Designing an antibody Fv against a Francisella tularensis S1 RNA-binding domain-containing protein

Target sequence, possibly a single domain of the protein: ALSMKQLSEDPFKNFINIHPKGSLVTGKVTKVQDNGAVVMLDEDNNIDGFIRISEISAEHTKDVRDELSEGQQVEARIINIDAKKRRNTLS

Starting Fv: VH: EVQLLESGGGLVQPGGSLRLSCAVSGITSNIGKMNWVRQAPGKGLEWIGIIRNSGSTNYATWAKGRFTISRDNSKNTVYLQMNSLRAEDTAVYYCARNNTRRLRSKAMALWGQGTLVTVSS VL: DIQMTQSPSSVSASVGDRVTITCQSSPSISDYGLSWYQQKPGKAPKLLIYEASSLESGVPSRFSGSGSGTDFTLTISSLQPEDFATYYCGGYDSYTRTSTFGGGTKVEIK

The site combines an acidic stretch of helices and loops (E55, E59, D66, E67), a strand running through Q72 to E75, and the hydrophobic residues I51, I56, L68 and V74. Binder residues carry the label HC (heavy chain) or LC (light chain), and unlabelled residues are the target's. Numbering is sequential along each chain.

Initially, CDR-H1 and CDR-H2 lie mainly along R65 to S69, CDR-H3 reaches from the strand to E55 and E59, and CDR-L3 meets E59, D66 and E67. All structures here, like all gains, losses and ties in binding, are computational estimates rather than measurements.

1. The candidate combines R to K at HC position 52 with N to P at HC position 53. In this model, the pair appears to leave the binder far worse at binding the target. In the starting CDR-H2, HC R52 forms a salt bridge with E67, while HC N53 hydrogen-bonds to the D66 backbone, S69 and Q72. Shortening one side chain and constraining the neighbouring backbone may disrupt this network, but the candidate cannot be placed reliably.

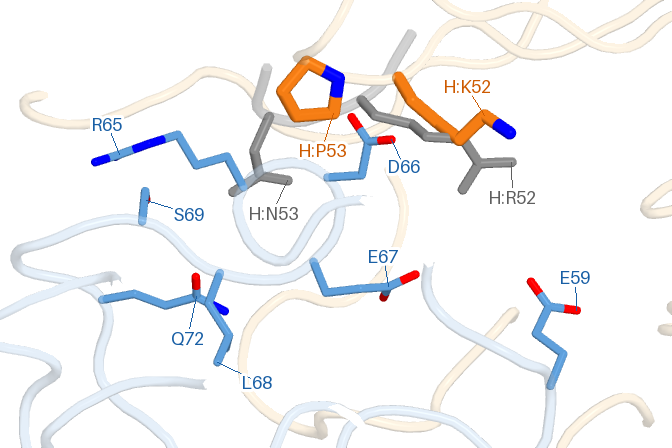
R to K at HC position 52 and N to P at HC position 53, with old side chains gray, new ones orange, and target residues including D66, E67, S69 and Q72 blue. Only one of the repeated predictions is pictured each time, with dashes for its possible hydrogen bonds; only those that persist from model to model count as bonds in the text.

2. The edit is R to K at HC position 104, and predicted binding moves in neither direction. Both side chains at this CDR-H3 position form a salt bridge with E55 and hydrogen-bond to its backbone, so either cation seems to serve. The starting design remains the running best.

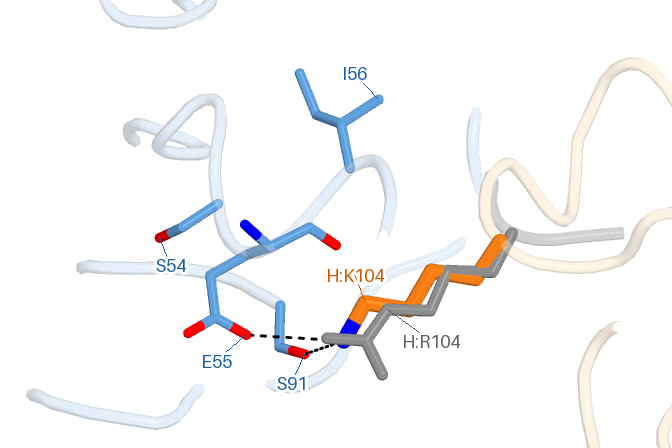
R to K at HC position 104, beside target E55, I56 and S91.

3. After R to H at HC position 102 and L to M at HC position 103, the binder is predicted to hold the target more loosely than the running best does. In CDR-H3, HC R102 only grazes E75, whereas HC L103 rests against L68 and V74. Flexible methionine might fit that hydrophobic surface less well, but there is no dependable structure, and either edit could be responsible.

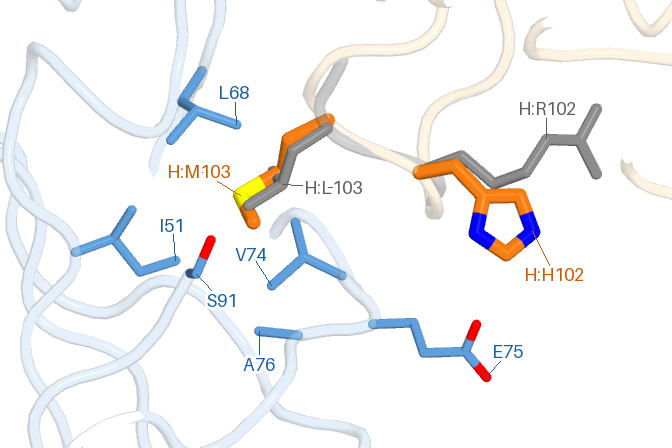
R to H at HC position 102 and L to M at HC position 103, near target L68, V74 and E75.

4. For N to F at HC position 53, the computed effect on binding is neutral. Phenylalanine gives up the hydrogen bonds to S69 and Q72, but lies against R65 and still bonds to D66 through its backbone. Nearby contacts rearrange: HC N30 switches from S69 to the R65 backbone, HC S54 meets D63, and HC R52 loses its salt bridge. Gains and losses seem to cancel, and the edit is not kept.

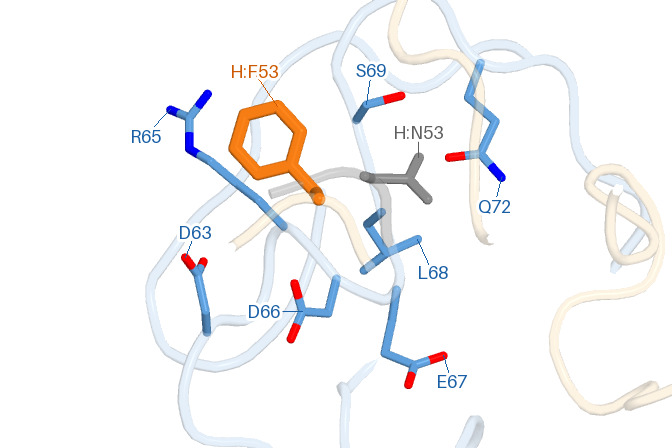
N to F at HC position 53, among target R65, D66, S69 and Q72.

5. Together, T to V at HC position 100 and S to Y at LC position 94 leave the modelled binder worse at binding. HC T100 sits against Q72 and hydrogen-bonds to it through the backbone, and LC S94 just brushes E59. Losing a hydroxyl in CDR-H3 or adding bulk in CDR-L3 could matter, but the new placement is too uncertain to tell.

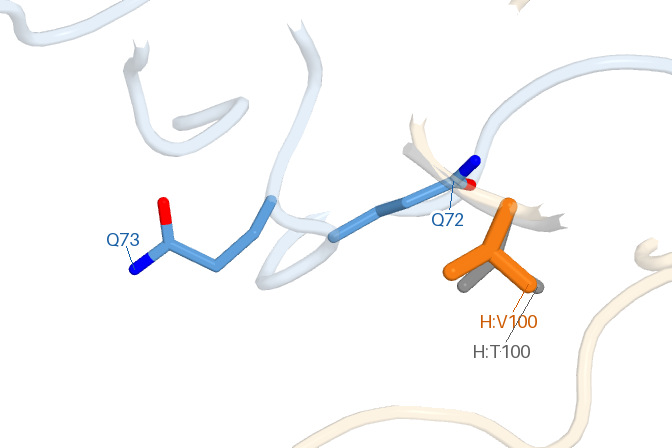
T to V at HC position 100, beside target Q72 and Q73.

6. With K to Y at HC position 106, predicted binding moves downward. This CDR-H3 lysine forms a salt bridge with E59, which neutral tyrosine cannot reproduce. Lost charge pairing is a plausible cause, although the tyrosine's contacts are unresolved.

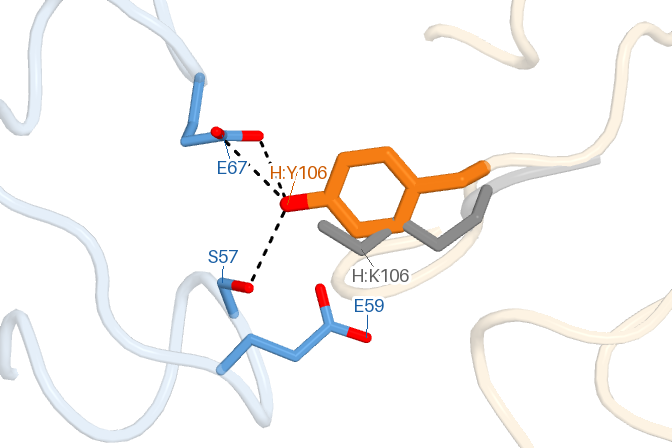
K to Y at HC position 106, near target S57, E59 and E67.

7. After R to G at HC position 101 and R to I at HC position 104, the expected hold on the target is far looser than that of the running best. HC R101 lies along Q73 and E75, pairing backbones with E75, and HC R104 forms a salt bridge with E55. No trustworthy pose emerges. The edits strip positive charge from CDR-H3 and may make it floppier, but their shares cannot be separated.

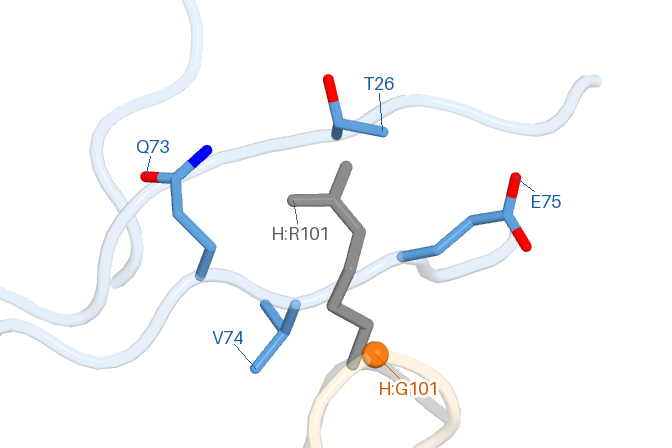
R to G at HC position 101, beside target Q73, V74 and E75.

8. For L to Y at HC position 103, the predicted effect on binding is strongly favorable. Leucine touches L68 and V74. Tyrosine keeps both, extends to I51 and I56, and hydrogen-bonds to the S91 backbone, so the larger ring probably fills the hydrophobic patch more completely. Elsewhere, HC K33 and HC N53 gain contact with E67, while HC N30 loses its bond to S69. This candidate becomes the running best.

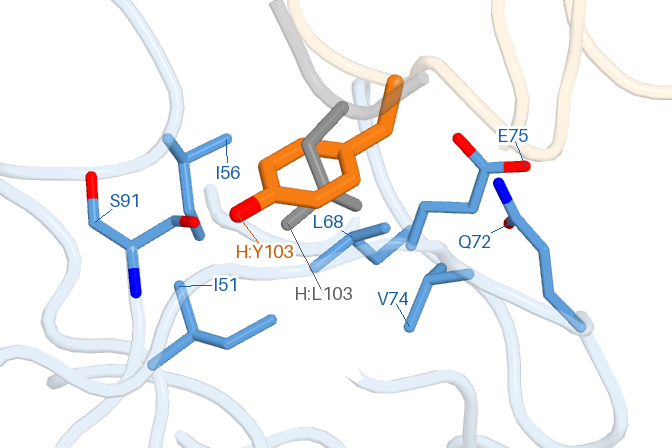
L to Y at HC position 103, among target I51, I56, L68, V74 and S91.

9. In this model, N to P at HC position 53, now on its own, appears to leave the binder worse at binding. Asparagine bonds to the D66 backbone, S69 and Q72, whereas proline merely rests against D66. The tolerated phenylalanine also lacks the S69 and Q72 bonds, so the likelier problem is proline's constrained backbone, which has no amide hydrogen to donate.

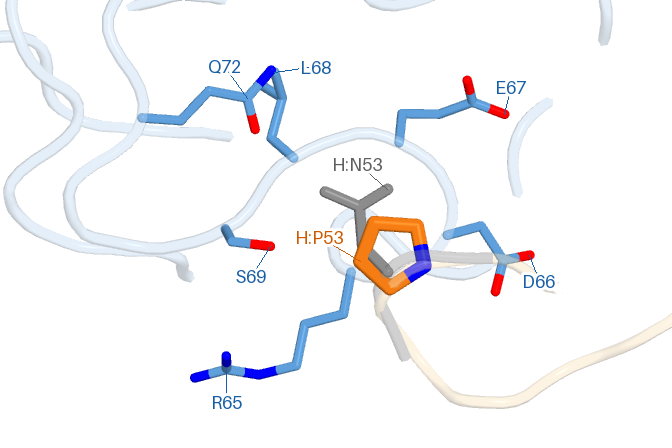
N to P at HC position 53, near target D66, S69 and Q72.

10. With T to S at HC position 100 and R to K at HC position 104, predicted binding moves upward. Serine preserves the Q72 contacts. In the running best, HC R104 touches I56 and bonds to S91 and the E55 backbone, and lysine keeps all but the E55 bond. HC N30 regains its bond to S69, while HC Y103 loses its bond to S91. These contacts do not readily explain the gain, and the lysine's earlier tie comes from a different background, so neither edit earns sole credit. Both are carried forward in the new running best.

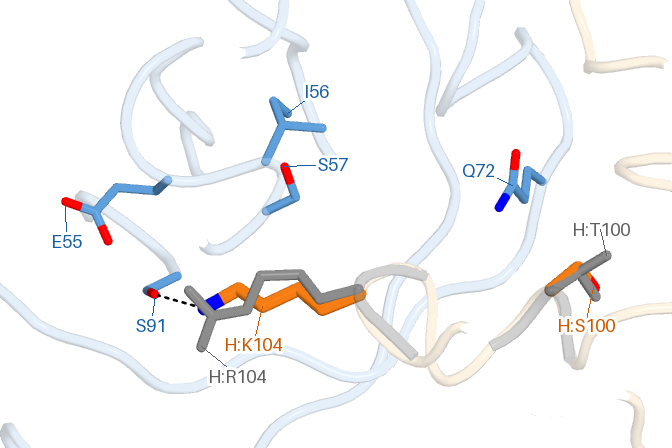
T to S at HC position 100 and R to K at HC position 104, with target E55, I56, Q72 and S91.

11. After N to S at HC position 30 and K to E at HC position 106, the binder is predicted to hold on far more loosely than the running best does. HC N30, in CDR-H1, hydrogen-bonds to S69, and HC K106 now pairs with E67. The candidate has no reliable placement, but glutamate would probably be repelled by this acidic surface, and the shorter serine may add to the loss.

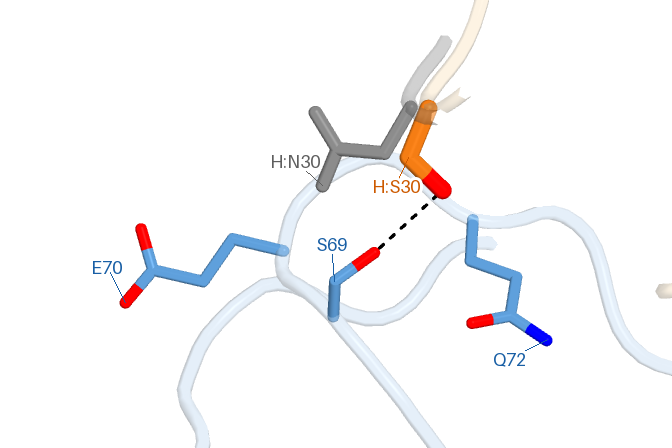
N to S at HC position 30, near target S69, E70 and Q72.

12. For K to E at HC position 106 with S to G at LC position 94, the computed effect on binding is strongly unfavorable. Beforehand, HC K106 pairs with E67 and LC S94 sits against E59; the contacts afterwards are uncertain. Charge reversal is common to this candidate and the previous one, making it the leading suspect, though neither isolates it.

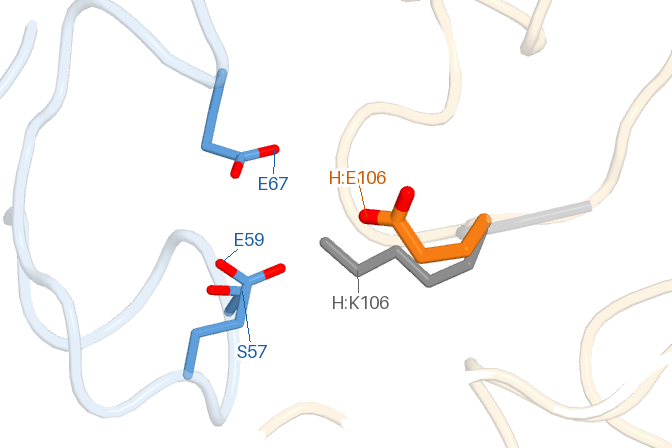
K to E at HC position 106, near target S57, E59 and E67.

13. Together, K to H at HC position 33 and S to L at HC position 100 leave the modelled binder far worse at binding. HC K33, in CDR-H1, holds E67 by a salt bridge and a bond to its backbone, and HC S100 meets Q72. Histidine is shorter than lysine and mostly uncharged, and leucine may crowd Q72. Without a credible pose, both explanations remain conjecture.

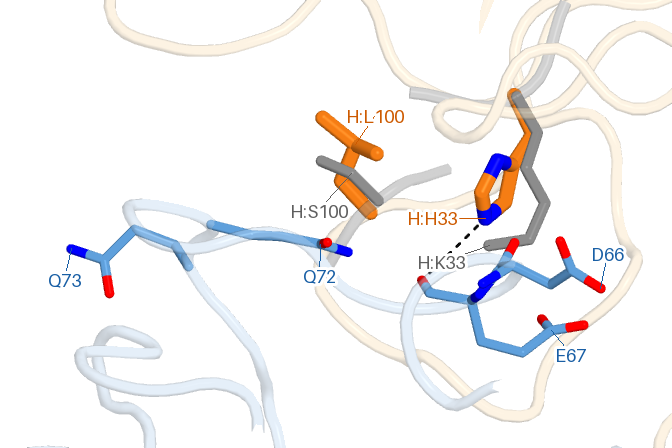
K to H at HC position 33 and S to L at HC position 100, with target D66, E67 and Q72.

14. With N to K at HC position 53 and S to T at HC position 54, predicted binding moves sharply downward. Lysine retains asparagine's hydrogen bonds, and threonine still bonds to D66, but the backbone pairing of HC position 54 with R65 disappears. HC N30 also leaves S69, and HC K33 loses its bond to the E67 backbone. Added bulk in CDR-H2 may unsettle the neighbouring loop, though size at HC position 53 alone is a poor explanation, given the phenylalanine result.

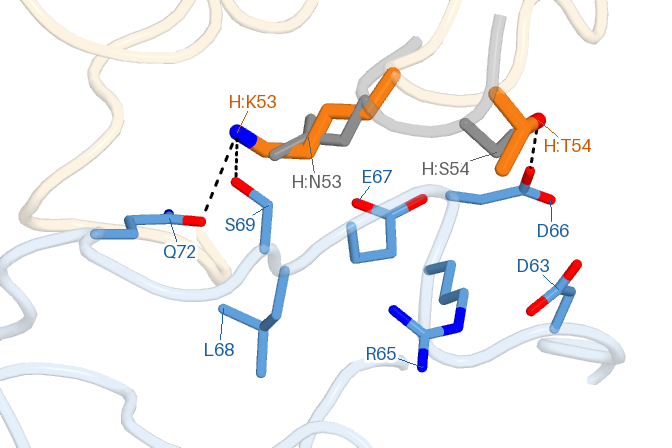
N to K at HC position 53 and S to T at HC position 54, along target R65, D66, E67 and S69.

15. After Y to R at LC position 92, the expected hold is looser than that of the running best. This CDR-L3 tyrosine lies against E59 and hydrogen-bonds to it. Arginine substitutes a salt bridge, and HC K106 also comes to touch E59. The ring's fit seems to be worth more here than another positive charge.

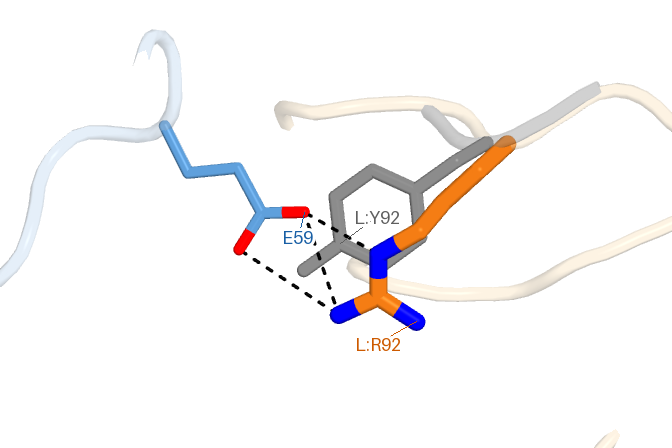
Y to R at LC position 92, beside target E59.

16. For Y to F at LC position 32, the predicted effect on binding is neutral. The CDR-L1 tyrosine only skims A58, and phenylalanine makes no persistent contact, so this peripheral hydroxyl seems dispensable. The running best is unchanged.

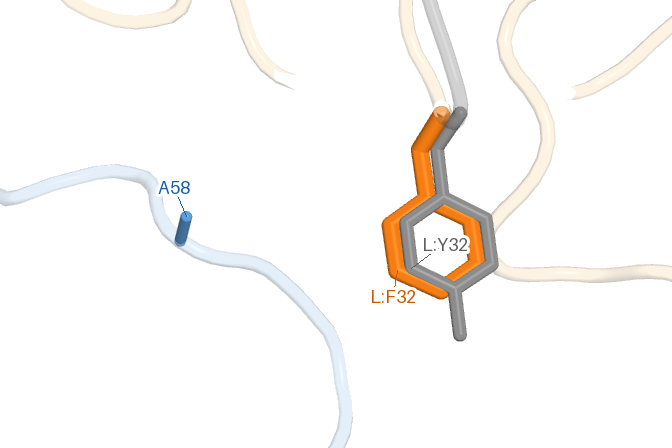
Y to F at LC position 32, near target A58.

17. In this model, N to T at HC position 53 with S to V at HC position 56 appears to leave the binder far worse at binding. Threonine bonds to the backbone of R65 through E67 but no longer to S69 or Q72. Valine has no hydroxyl to maintain serine's bond to D66, and CDR-H1 loses some contact with S69 and E67. The combined disturbance of this polar network may explain the drop.

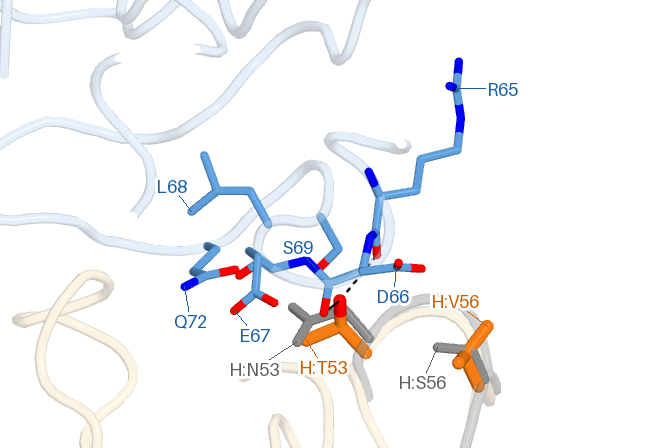
N to T at HC position 53 and S to V at HC position 56, with target R65, D66, E67 and S69.

18. With R to F at HC position 101, predicted binding stays about level. Phenylalanine forfeits arginine's current salt bridge with E75 but keeps the backbone pairing and spreads over T26, Q73, V74 and E75. Elsewhere, LC Y95 meets H60, and HC K33 loses its bond to the E67 backbone. Broader packing may offset the lost charge. The edit is not kept.

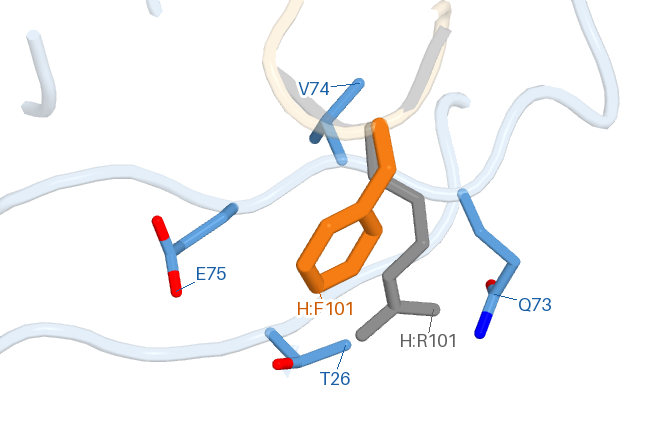
R to F at HC position 101, against target T26, Q73, V74 and E75.

The overall best is candidate 10, carrying T to S at HC position 100, L to Y at HC position 103 and R to K at HC position 104. It is predicted to bind far better than the start, with moderate confidence in the modelled interface.

Final Fv: VH: EVQLLESGGGLVQPGGSLRLSCAVSGITSNIGKMNWVRQAPGKGLEWIGIIRNSGSTNYATWAKGRFTISRDNSKNTVYLQMNSLRAEDTAVYYCARNNSRRYKSKAMALWGQGTLVTVSS VL: DIQMTQSPSSVSASVGDRVTITCQSSPSISDYGLSWYQQKPGKAPKLLIYEASSLESGVPSRFSGSGSGTDFTLTISSLQPEDFATYYCGGYDSYTRTSTFGGGTKVEIK

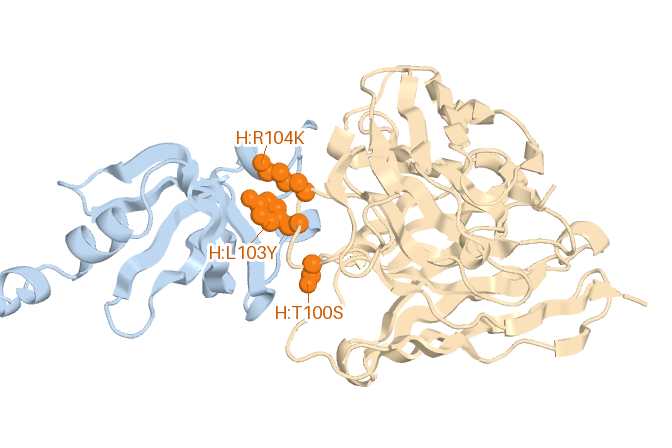
The whole final complex, with the target pale blue, the binder pale orange and the side chains that differ from the start as orange spheres.

The predictions favor, most clearly, tyrosine at HC position 103, where an aromatic ring can span I51, I56, L68 and V74. Nearby they favor HC S100 and HC K104 as a pair. HC position 101 accepts arginine or phenylalanine, both of which pair backbones with E75.

Against the acidic stretch, the preferred model places lysines at HC positions 33 and 106 beside E67, and LC R97 beside D66 and E67. Small hydroxyl side chains at HC positions 54 and 56 bond to D66, and asparagines at HC positions 30 and 53 bond to S69, although HC position 53 also tolerates phenylalanine. Much of this evidence comes from paired edits, and LC R97 is untested.

The predictions argue against proline at HC position 53, against removing or reversing the charge at HC position 106 and, more tentatively, against branched side chains at HC positions 54 and 56. They also suggest that an acidic target does not reward positive charge everywhere: facing E59, LC position 92 does better with tyrosine than with arginine.